Researcher: The target is DNA polymerase III subunit psi from Shewanella.

Target sequence: MNSYLHAMGITEWQPKSAQITEGLWLLSDNSAEVSLEHPLVQEVLKLLDVDSRDCQIASSDTAAKIASANVLWDMRAQAQTGRLRSQPLPMLCQSAQGKRDLWQQIWQLQVQQQQ

Starting nanobody sequence: EVQLVESGGGLVQAGGSLGLSCSASGLTFSEYSYGWYRQAPGKQREFVARIYRLNITAYADTVKGRFTISRDNAKNTVYLQMNSLKPEDTAVYYCSSRRIGEDEYWGQGTLVTVSS

Backbone model:
Amino acid sequence: MNSYLHAMGITEWQPKSAQITEGLWLLSDNSAEVSLEHPLVQEVLKLLDVDSRDCQIASSDTAAKIASANVLWDMRAQAQTGRLRSQPLPMLCQSAQGKRDLWQQIWQLQVQQQQ
Amino acid sequence: EVQLVESGGGLVQAGGSLGLSCSASGLTFSEYSYGWYRQAPGKQREFVARIYRLNITAYADTVKGRFTISRDNAKNTVYLQMNSLKPEDTAVYYCSSRRIGEDEYWGQGTLVTVSS
Repeated sequence: MNSYLHAMGITEWQPKSAQITEGLWLLSDNSAEVSLEHPLVQEVLKLLDVDSRDCQIASSDTAAKIASANVLWDMRAQAQTGRLRSQPLPMLCQSAQGKRDLWQQIWQLQVQQQQ
Repeated sequence: EVQLVESGGGLVQAGGSLGLSCSASGLTFSEYSYGWYRQAPGKQREFVARIYRLNITAYADTVKGRFTISRDNAKNTVYLQMNSLKPEDTAVYYCSSRRIGEDEYWGQGTLVTVSS
């Protein structure tokens, strides 16, 4: 069930922006390749102690409008924002180096996020 | 068990500032994330800000740059500093708390009125 567009897709939808929208965003060039249920995404959110219910996924023009301070994790090919940055999720899943770089970013947040 | 008590609401002029507090009791404060939500008359409750255990923060677009959420684990208290207030910020503000996988706890709310 893709919730990528409001169009007719389908889908499923309601943008729960007013009631359940939290300001934490995951950015992707292709939102169909990113899901809050994805195992790697779940692992990252668990390490950050962030509830997936507070996260939303954006791509394309929507991603361009999101302030850098609200970007939790930028998975676009030219990721430049966010507390975390990595290559696109499909490539990240196959990259030991990409995962090590991501884990190091998470570790630094854990060490520096204090008080 | 868990109790969340908001304070600091009141009447303030547009452009002014107001600080809200939320005292939490009943369990281990540092294990929870905390949020502020607000509900204006005739509208649905909307997200304002949330702070997570690692002090990751998130804000609604309508308050970004004006509001700051923070927490003090030693005092079991969450704060919302509201600056540059607008009449549109008038609402009852609710504190909330949650651990991953658990239901949200809610406070009773504190009224903030911003006059022109």

Modeller: All structures and effects on binding here are a prediction model's presumably reasonable guesses, not measurements.

Researcher: With each chain numbered sequentially, the first candidate makes the binder swaps R53H in CDR2 and I100M in CDR3. What do the original residues do?

Modeller: Binder Arg53 forms a salt bridge with target Asp49, and Ile100 rests against target Asp49, Val50 and Asp51. The candidate scores below the starting design, which stays as the template. No reliable pose emerges. Mostly neutral histidine would probably weaken the salt bridge, but either swap could be responsible.

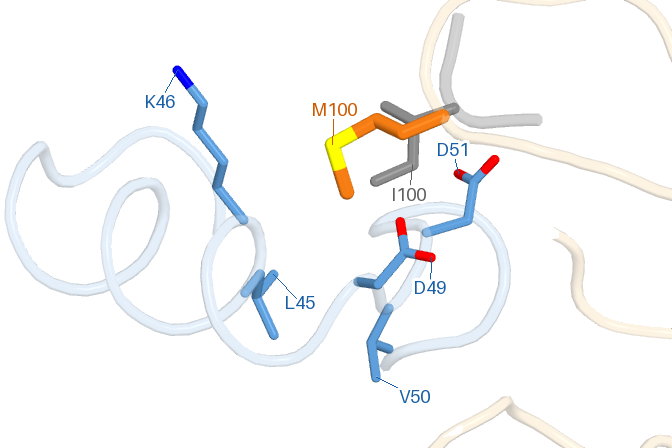
I100M near target Asp49, Val50 and Asp51, with the old side chain gray, the new one orange and target residues blue. In every panel, a dashed line is a polar contact in that particular model; the description keeps to bonds found in a majority of the models.

Researcher: What about Y52E in CDR2?

Modeller: Binder Tyr52 lies against target Leu24, Val50 and Asp54, hydrogen bonding to the aspartate. Predicted binding is much weaker. The new contacts are uncertain, but glutamate presumably covers the hydrophobic pair poorly and brings negative charge close to Asp54.

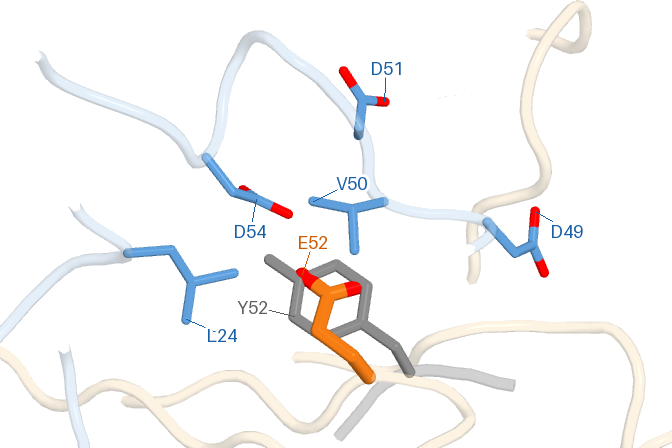
Y52E beside target Leu24, Val50 and Asp54.

Researcher: Suppose L54H and A58Y in CDR2 are combined with I100L.

Modeller: Binder Leu54 touches target Leu48, Gln110 and Gln113, Ala58 meets target Leu24, and Ile100 covers the target's Asp49 to Asp51 loop. This candidate underperforms badly in silico and has no trustworthy pose. Tyrosine may be too bulky at 58, or histidine too polar at 54, but the effects cannot be separated.

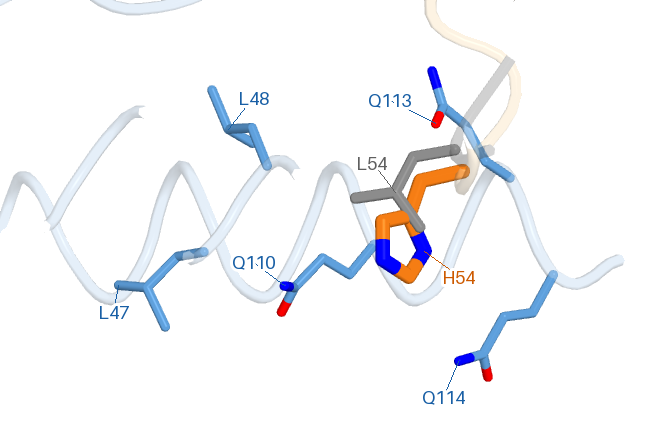
L54H near target Leu48, Gln110 and Gln113.

Researcher: How does I100R fare alone?

Modeller: It replaces the isoleucine lying on target Asp49, Val50 and Asp51. Predicted affinity increases greatly, and this becomes the template. In a shifted pose, binder Arg100 keeps those contacts, reaches target Lys46 and hydrogen bonds to the Val50 backbone. Arginine probably suits this acidic loop because its long stem preserves packing while its tip supplies positive charge and hydrogen bond donors.

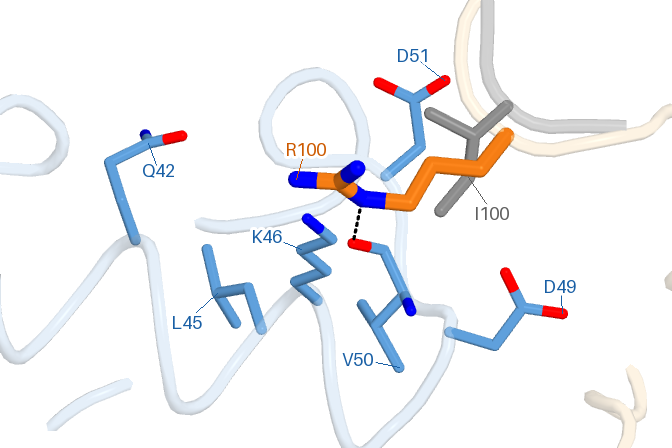
I100R near target Lys46, Asp49, Val50 and Asp51, with the old binder laid onto the new pose.

Researcher: What happens with another positive charge, L54K?

Modeller: Binder Leu54 sits against target Leu48, Gln110 and Gln113. The swap is predicted to be very harmful. Lysine retains Leu48 and Gln110, but the binder moves, separating its Lys64 from target Ala67 and its Arg100 from target Asp49. A charged group is probably costly beside the hydrophobic Leu48.

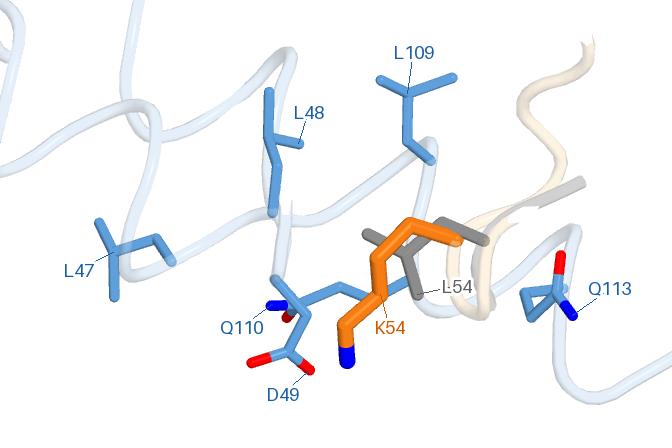
L54K among target Leu48, Leu109, Gln110 and Gln113.

Researcher: And T57W in CDR2 with R99K in CDR3?

Modeller: Binder Thr57 only grazes target Leu24, Ala69 and Arg83, while Arg99 brushes target Asp51. The candidate scores about level with the template, which is kept. Although the pose shifts, tryptophan makes the same faint contacts and lysine finds no lasting partner. Both side chains seem peripheral, so extra bulk at 57 adds little.

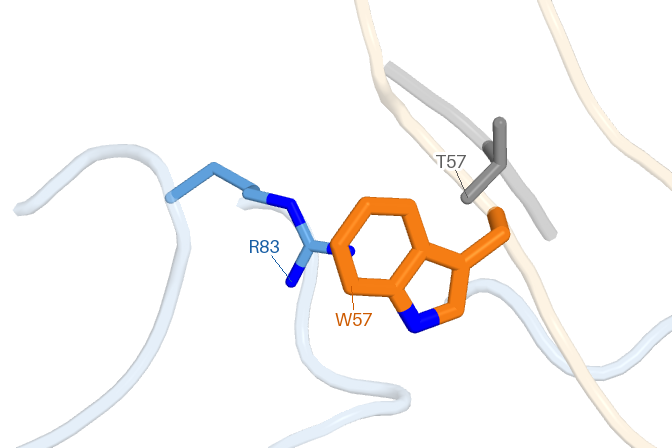
T57W beside target Arg83.

Researcher: Y52F removes just a hydroxyl. Does that matter?

Modeller: Binder Tyr52 hydrogen bonds to target Asp54, besides touching Leu24 and Val50. Predicted affinity decreases, so tyrosine stays. Phenylalanine preserves the packing but loses the hydrogen bond. Binder Arg50 gains a salt bridge to Asp54, and binder Arg98 settles against target Asp51 and Arg53, apparently without making up the loss.

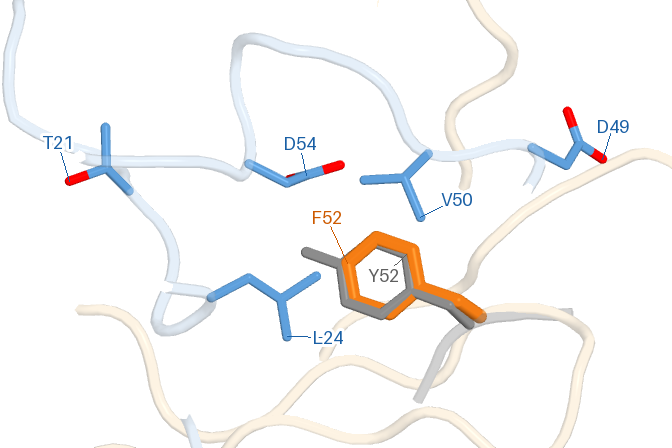
Y52F near target Leu24, Val50 and Asp54.

Researcher: What comes of pairing Y52K with I56S in CDR2?

Modeller: Binder Tyr52 covers target Leu24, Val50 and Asp54, and Ile56 nestles among target Leu24, Leu48, Leu72 and Arg83. The pair scores far below the template, with no dependable placement. Losing both a ring and a branched hydrocarbon plausibly strips the cover from the target's leucine patch, though the share due to serine is unknown.

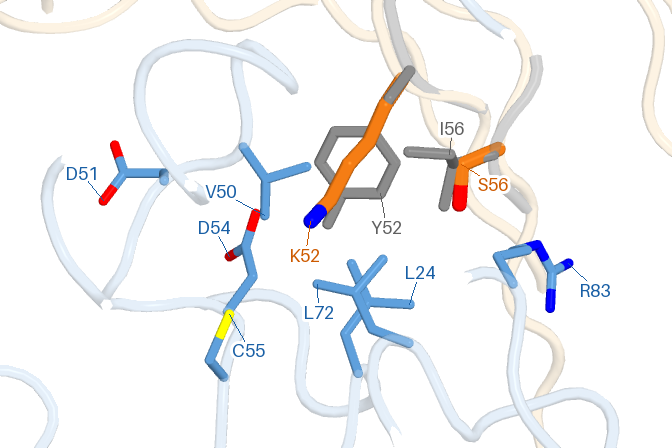
Y52K and I56S laid onto the earlier design's pose, near target Leu24, Val50, Asp54 and Leu72.

Researcher: Take E31R in CDR1 together with Y52S and R100F.

Modeller: Binder Glu31 hardly reaches target Asp49, Tyr52 occupies its site by target Leu24, and Arg100 spans target Lys46 and the acidic loop. Predicted binding is far weaker, and the pose is unresolved. Serine lacks the ring, and phenylalanine lacks arginine's charge and side-chain donors, so either loss could contribute.

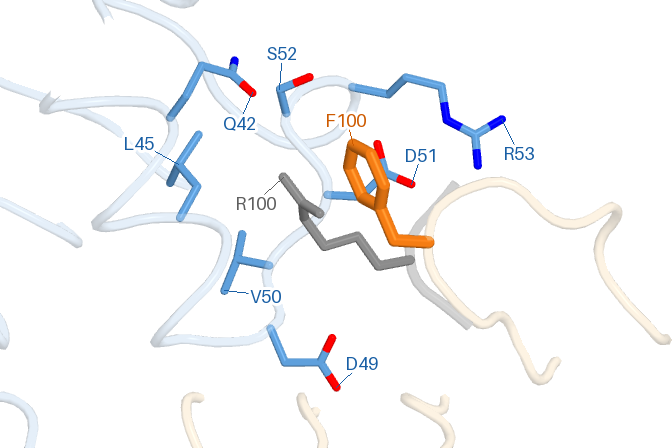
R100F laid onto the earlier design's pose, near target Asp49, Val50 and Asp51.

Researcher: What if Y52F comes with L54Y?

Modeller: Binder Tyr52 has its hydrogen bond to target Asp54, and Leu54 contacts target Leu48, Gln110 and Gln113. The pair outperforms the template in silico, and both swaps are carried forward. Phe52 keeps the ring's packing, while Tyr54 lies on target Leu48 and Gln110. As the pose adjusts, binder Arg100 gains a hydrogen bond to target Gln42, and binder Arg98 meets target Arg53. Since Y52F alone scores lower, the gain appears to come from Tyr54, at least alongside Phe52. Its broad ring may seat the binder more favorably.

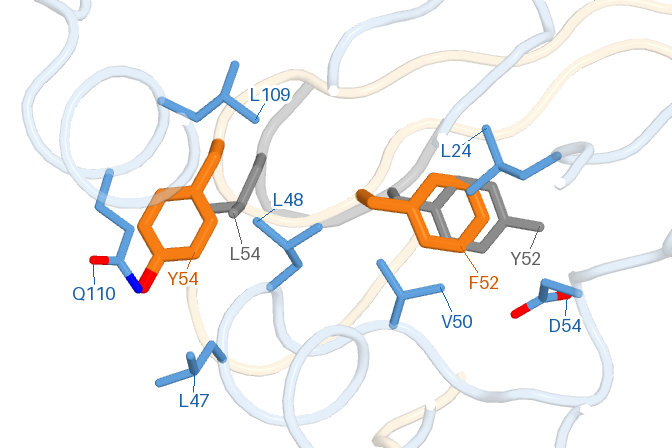
L54Y and Y52F with target Leu24, Leu48, Val50, Asp54 and Gln110.

Researcher: How about R98N in CDR3?

Modeller: Binder Arg98 makes a salt bridge with target Asp54 but also presses against the like-charged target Arg53. Replacing it is predicted to be harmful. Asparagine holds no consistent contact, and in the altered pose binder Gly101 and Glu102 lose backbone hydrogen bonds to target Asp51 and Arg53. Contacts appear elsewhere, including binder Arg50 with Asp54, yet Arg98 seems worth keeping despite the nearby positive charge.

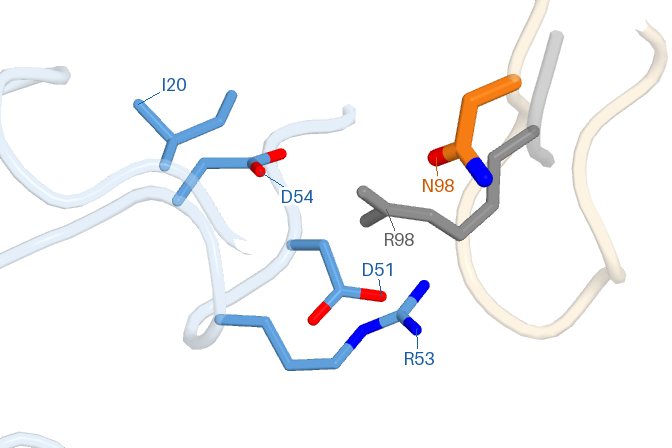
R98N near target Asp51, Arg53 and Asp54.

Researcher: What do F52L and R100K do together?

Modeller: Binder Phe52 touches target Leu24, Val50 and Asp54. Arg100 stretches across target Lys46 and the acidic loop, hydrogen bonding to Gln42 and the Val50 backbone. Predicted affinity decreases sharply. Leucine misses Asp54, lysine keeps only target Asp51, and binder Gly101 loses its backbone hydrogen bond. Charge alone may not replace arginine's forked, hydrogen bonding tip, although the missing ring could also explain the drop.

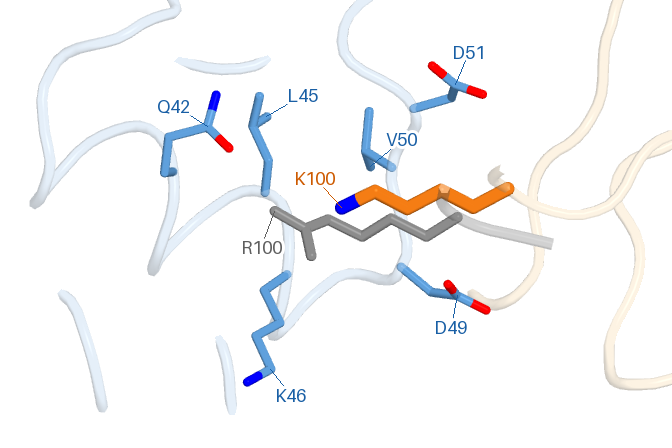
R100K with target Gln42, Lys46, Asp49, Val50 and Asp51.

Researcher: Consider E31R with the CDR3 swaps E102K and E104D.

Modeller: Binder Glu31 skims target Asp49, Glu102 has a backbone hydrogen bond to target Arg53, and Glu104 has no stable partner. Predicted binding is stronger, so all three enter the template. Arg31 remains marginal, Lys102 keeps the backbone bond, and Asp104 forms a salt bridge with target Arg53. Binder Arg50 also pairs with target Asp54, Tyr37 reaches target Ile20, and Arg98 leans on target Asp51. The new bridges and reduced negative charge facing an acidic surface could both help, but no single swap can take the credit.

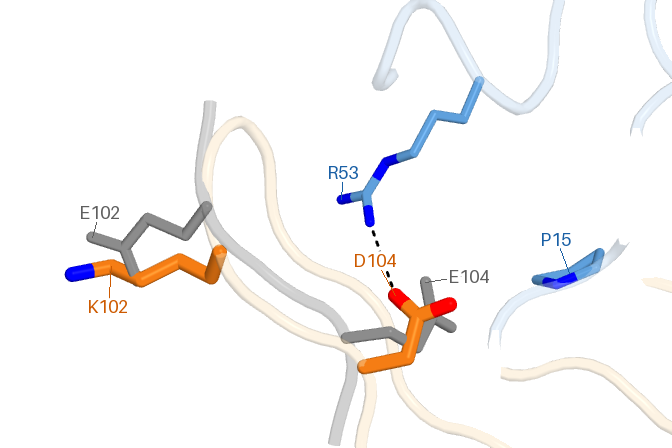
E102K and E104D with target Pro15 and Arg53.

Researcher: Target Asp54 is near binder position 52. What does F52R give?

Modeller: Phe52 contacts that aspartate along with target Leu24 and Val50. The candidate scores far below the template. Arginine retains only Leu24, and the binder repositions. Despite new hydrogen bonds to target Leu48 and Arg83, binder Arg50 loses its bridge to Asp54, and Tyr54 leaves target Gln110. This site seems to need a ring more than a complementary charge.

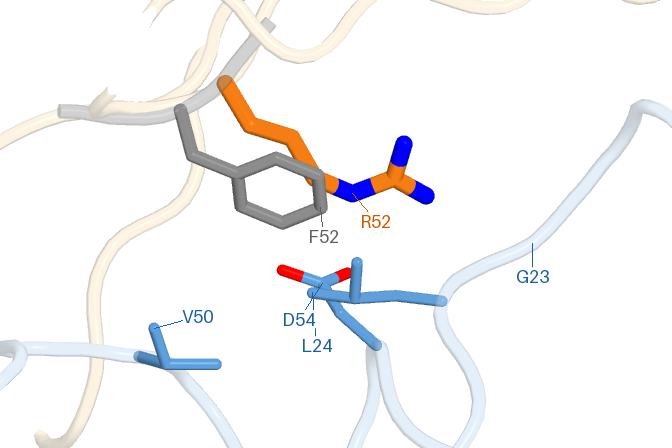
F52R beside target Leu24, Val50 and Asp54.

Researcher: And restoring two starting residues, with Y54L and R100I?

Modeller: Binder Tyr54 now touches target Leu48, Leu109, Gln110 and Gln113, while Arg100 engages target Gln42, Leu45, Lys46 and the acidic loop. The reversion underperforms in silico. Leucine falls short of Leu109, and isoleucine keeps only the loop packing, without either hydrogen bond. That fits the earlier suggestion that both larger residues contribute.

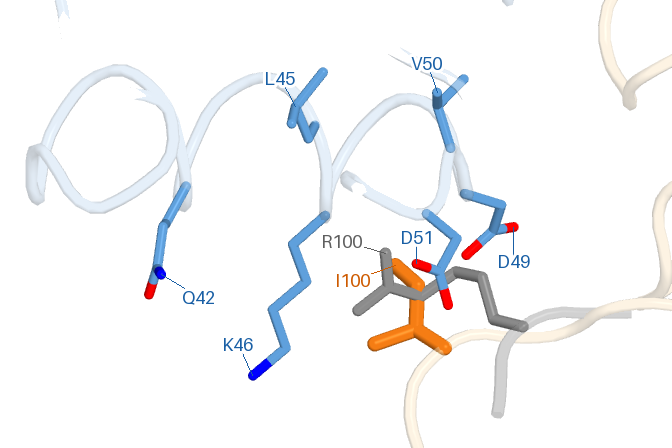
R100I near target Gln42, Leu45, Lys46 and Val50.

Researcher: What is the effect of R31K?

Modeller: Binder Arg31 makes only glancing contact with target Asp49. The swap is predicted to be harmless but brings no gain, so the template stands. Lysine is equally marginal, which probably explains the tolerance, although binder Ile56 loses contact with target Leu109.

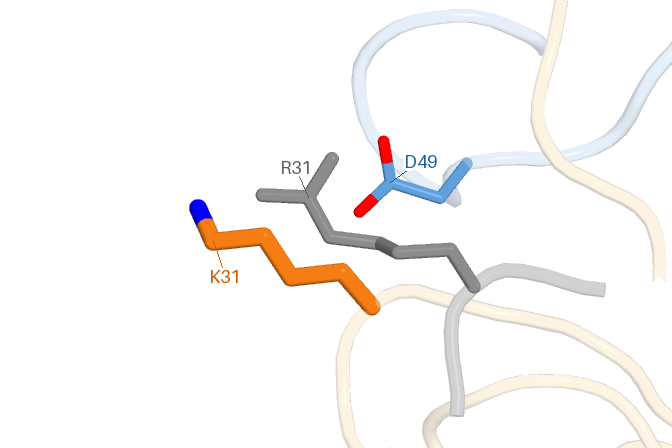
R31K beside target Asp49.

Researcher: Which design is best overall?

Modeller: The one carrying E31R, Y52F, L54Y, I100R, E102K and E104D. Its predicted binding is much stronger than the starting design's, and its interface is modelled with confidence.

Final sequence: EVQLVESGGGLVQAGGSLGLSCSASGLTFSRYSYGWYRQAPGKQREFVARIFRYNITAYADTVKGRFTISRDNAKNTVYLQMNSLKPEDTAVYYCSSRRRGKDDYWGQGTLVTVSS

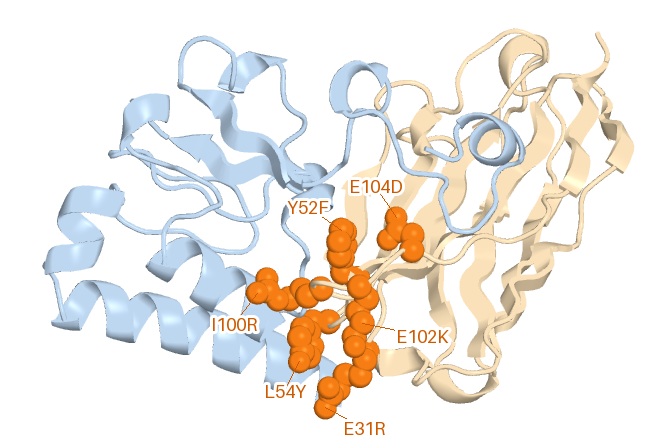
The whole final complex, with the target pale blue, the binder pale orange and side chains that differ from the start as orange spheres.

Researcher: So what does this target want from a binder?

Modeller: The predictions favor hydrophobic CDR2 side chains over target Leu24, Leu48, Val50 and Leu72. Binder position 52 does best with an aromatic ring. Tyrosine scores above phenylalanine when 54 is leucine, and tyrosine at both positions is untested. Tyr54 is favored alongside Phe52, while Ile56 and the small Ala58 complete the patch, though neither is changed alone.

Around that patch, the predictions favor arginines facing the target's acids. Binder Arg100 has the clearest support, combining packing with hydrogen bonds to target Gln42 and the Val50 backbone. Binder Arg50 and Arg98 bridge to target Glu22 and Asp54, and binder Arg53 to target Asp49. The target's own Arg53 pairs with binder Asp104 and the CDR3 backbone, while framework Tyr37 and Phe47 meet target Ile20 and Glu22.

The predictions argue against putting charge at binder position 52, lysine at 54, or giving up Arg98 or Arg100. Positions 31, 57 and 99 appear more forgiving. Positive charge seems to help where it can reach acidic or polar partners without displacing the cover on the leucine patch.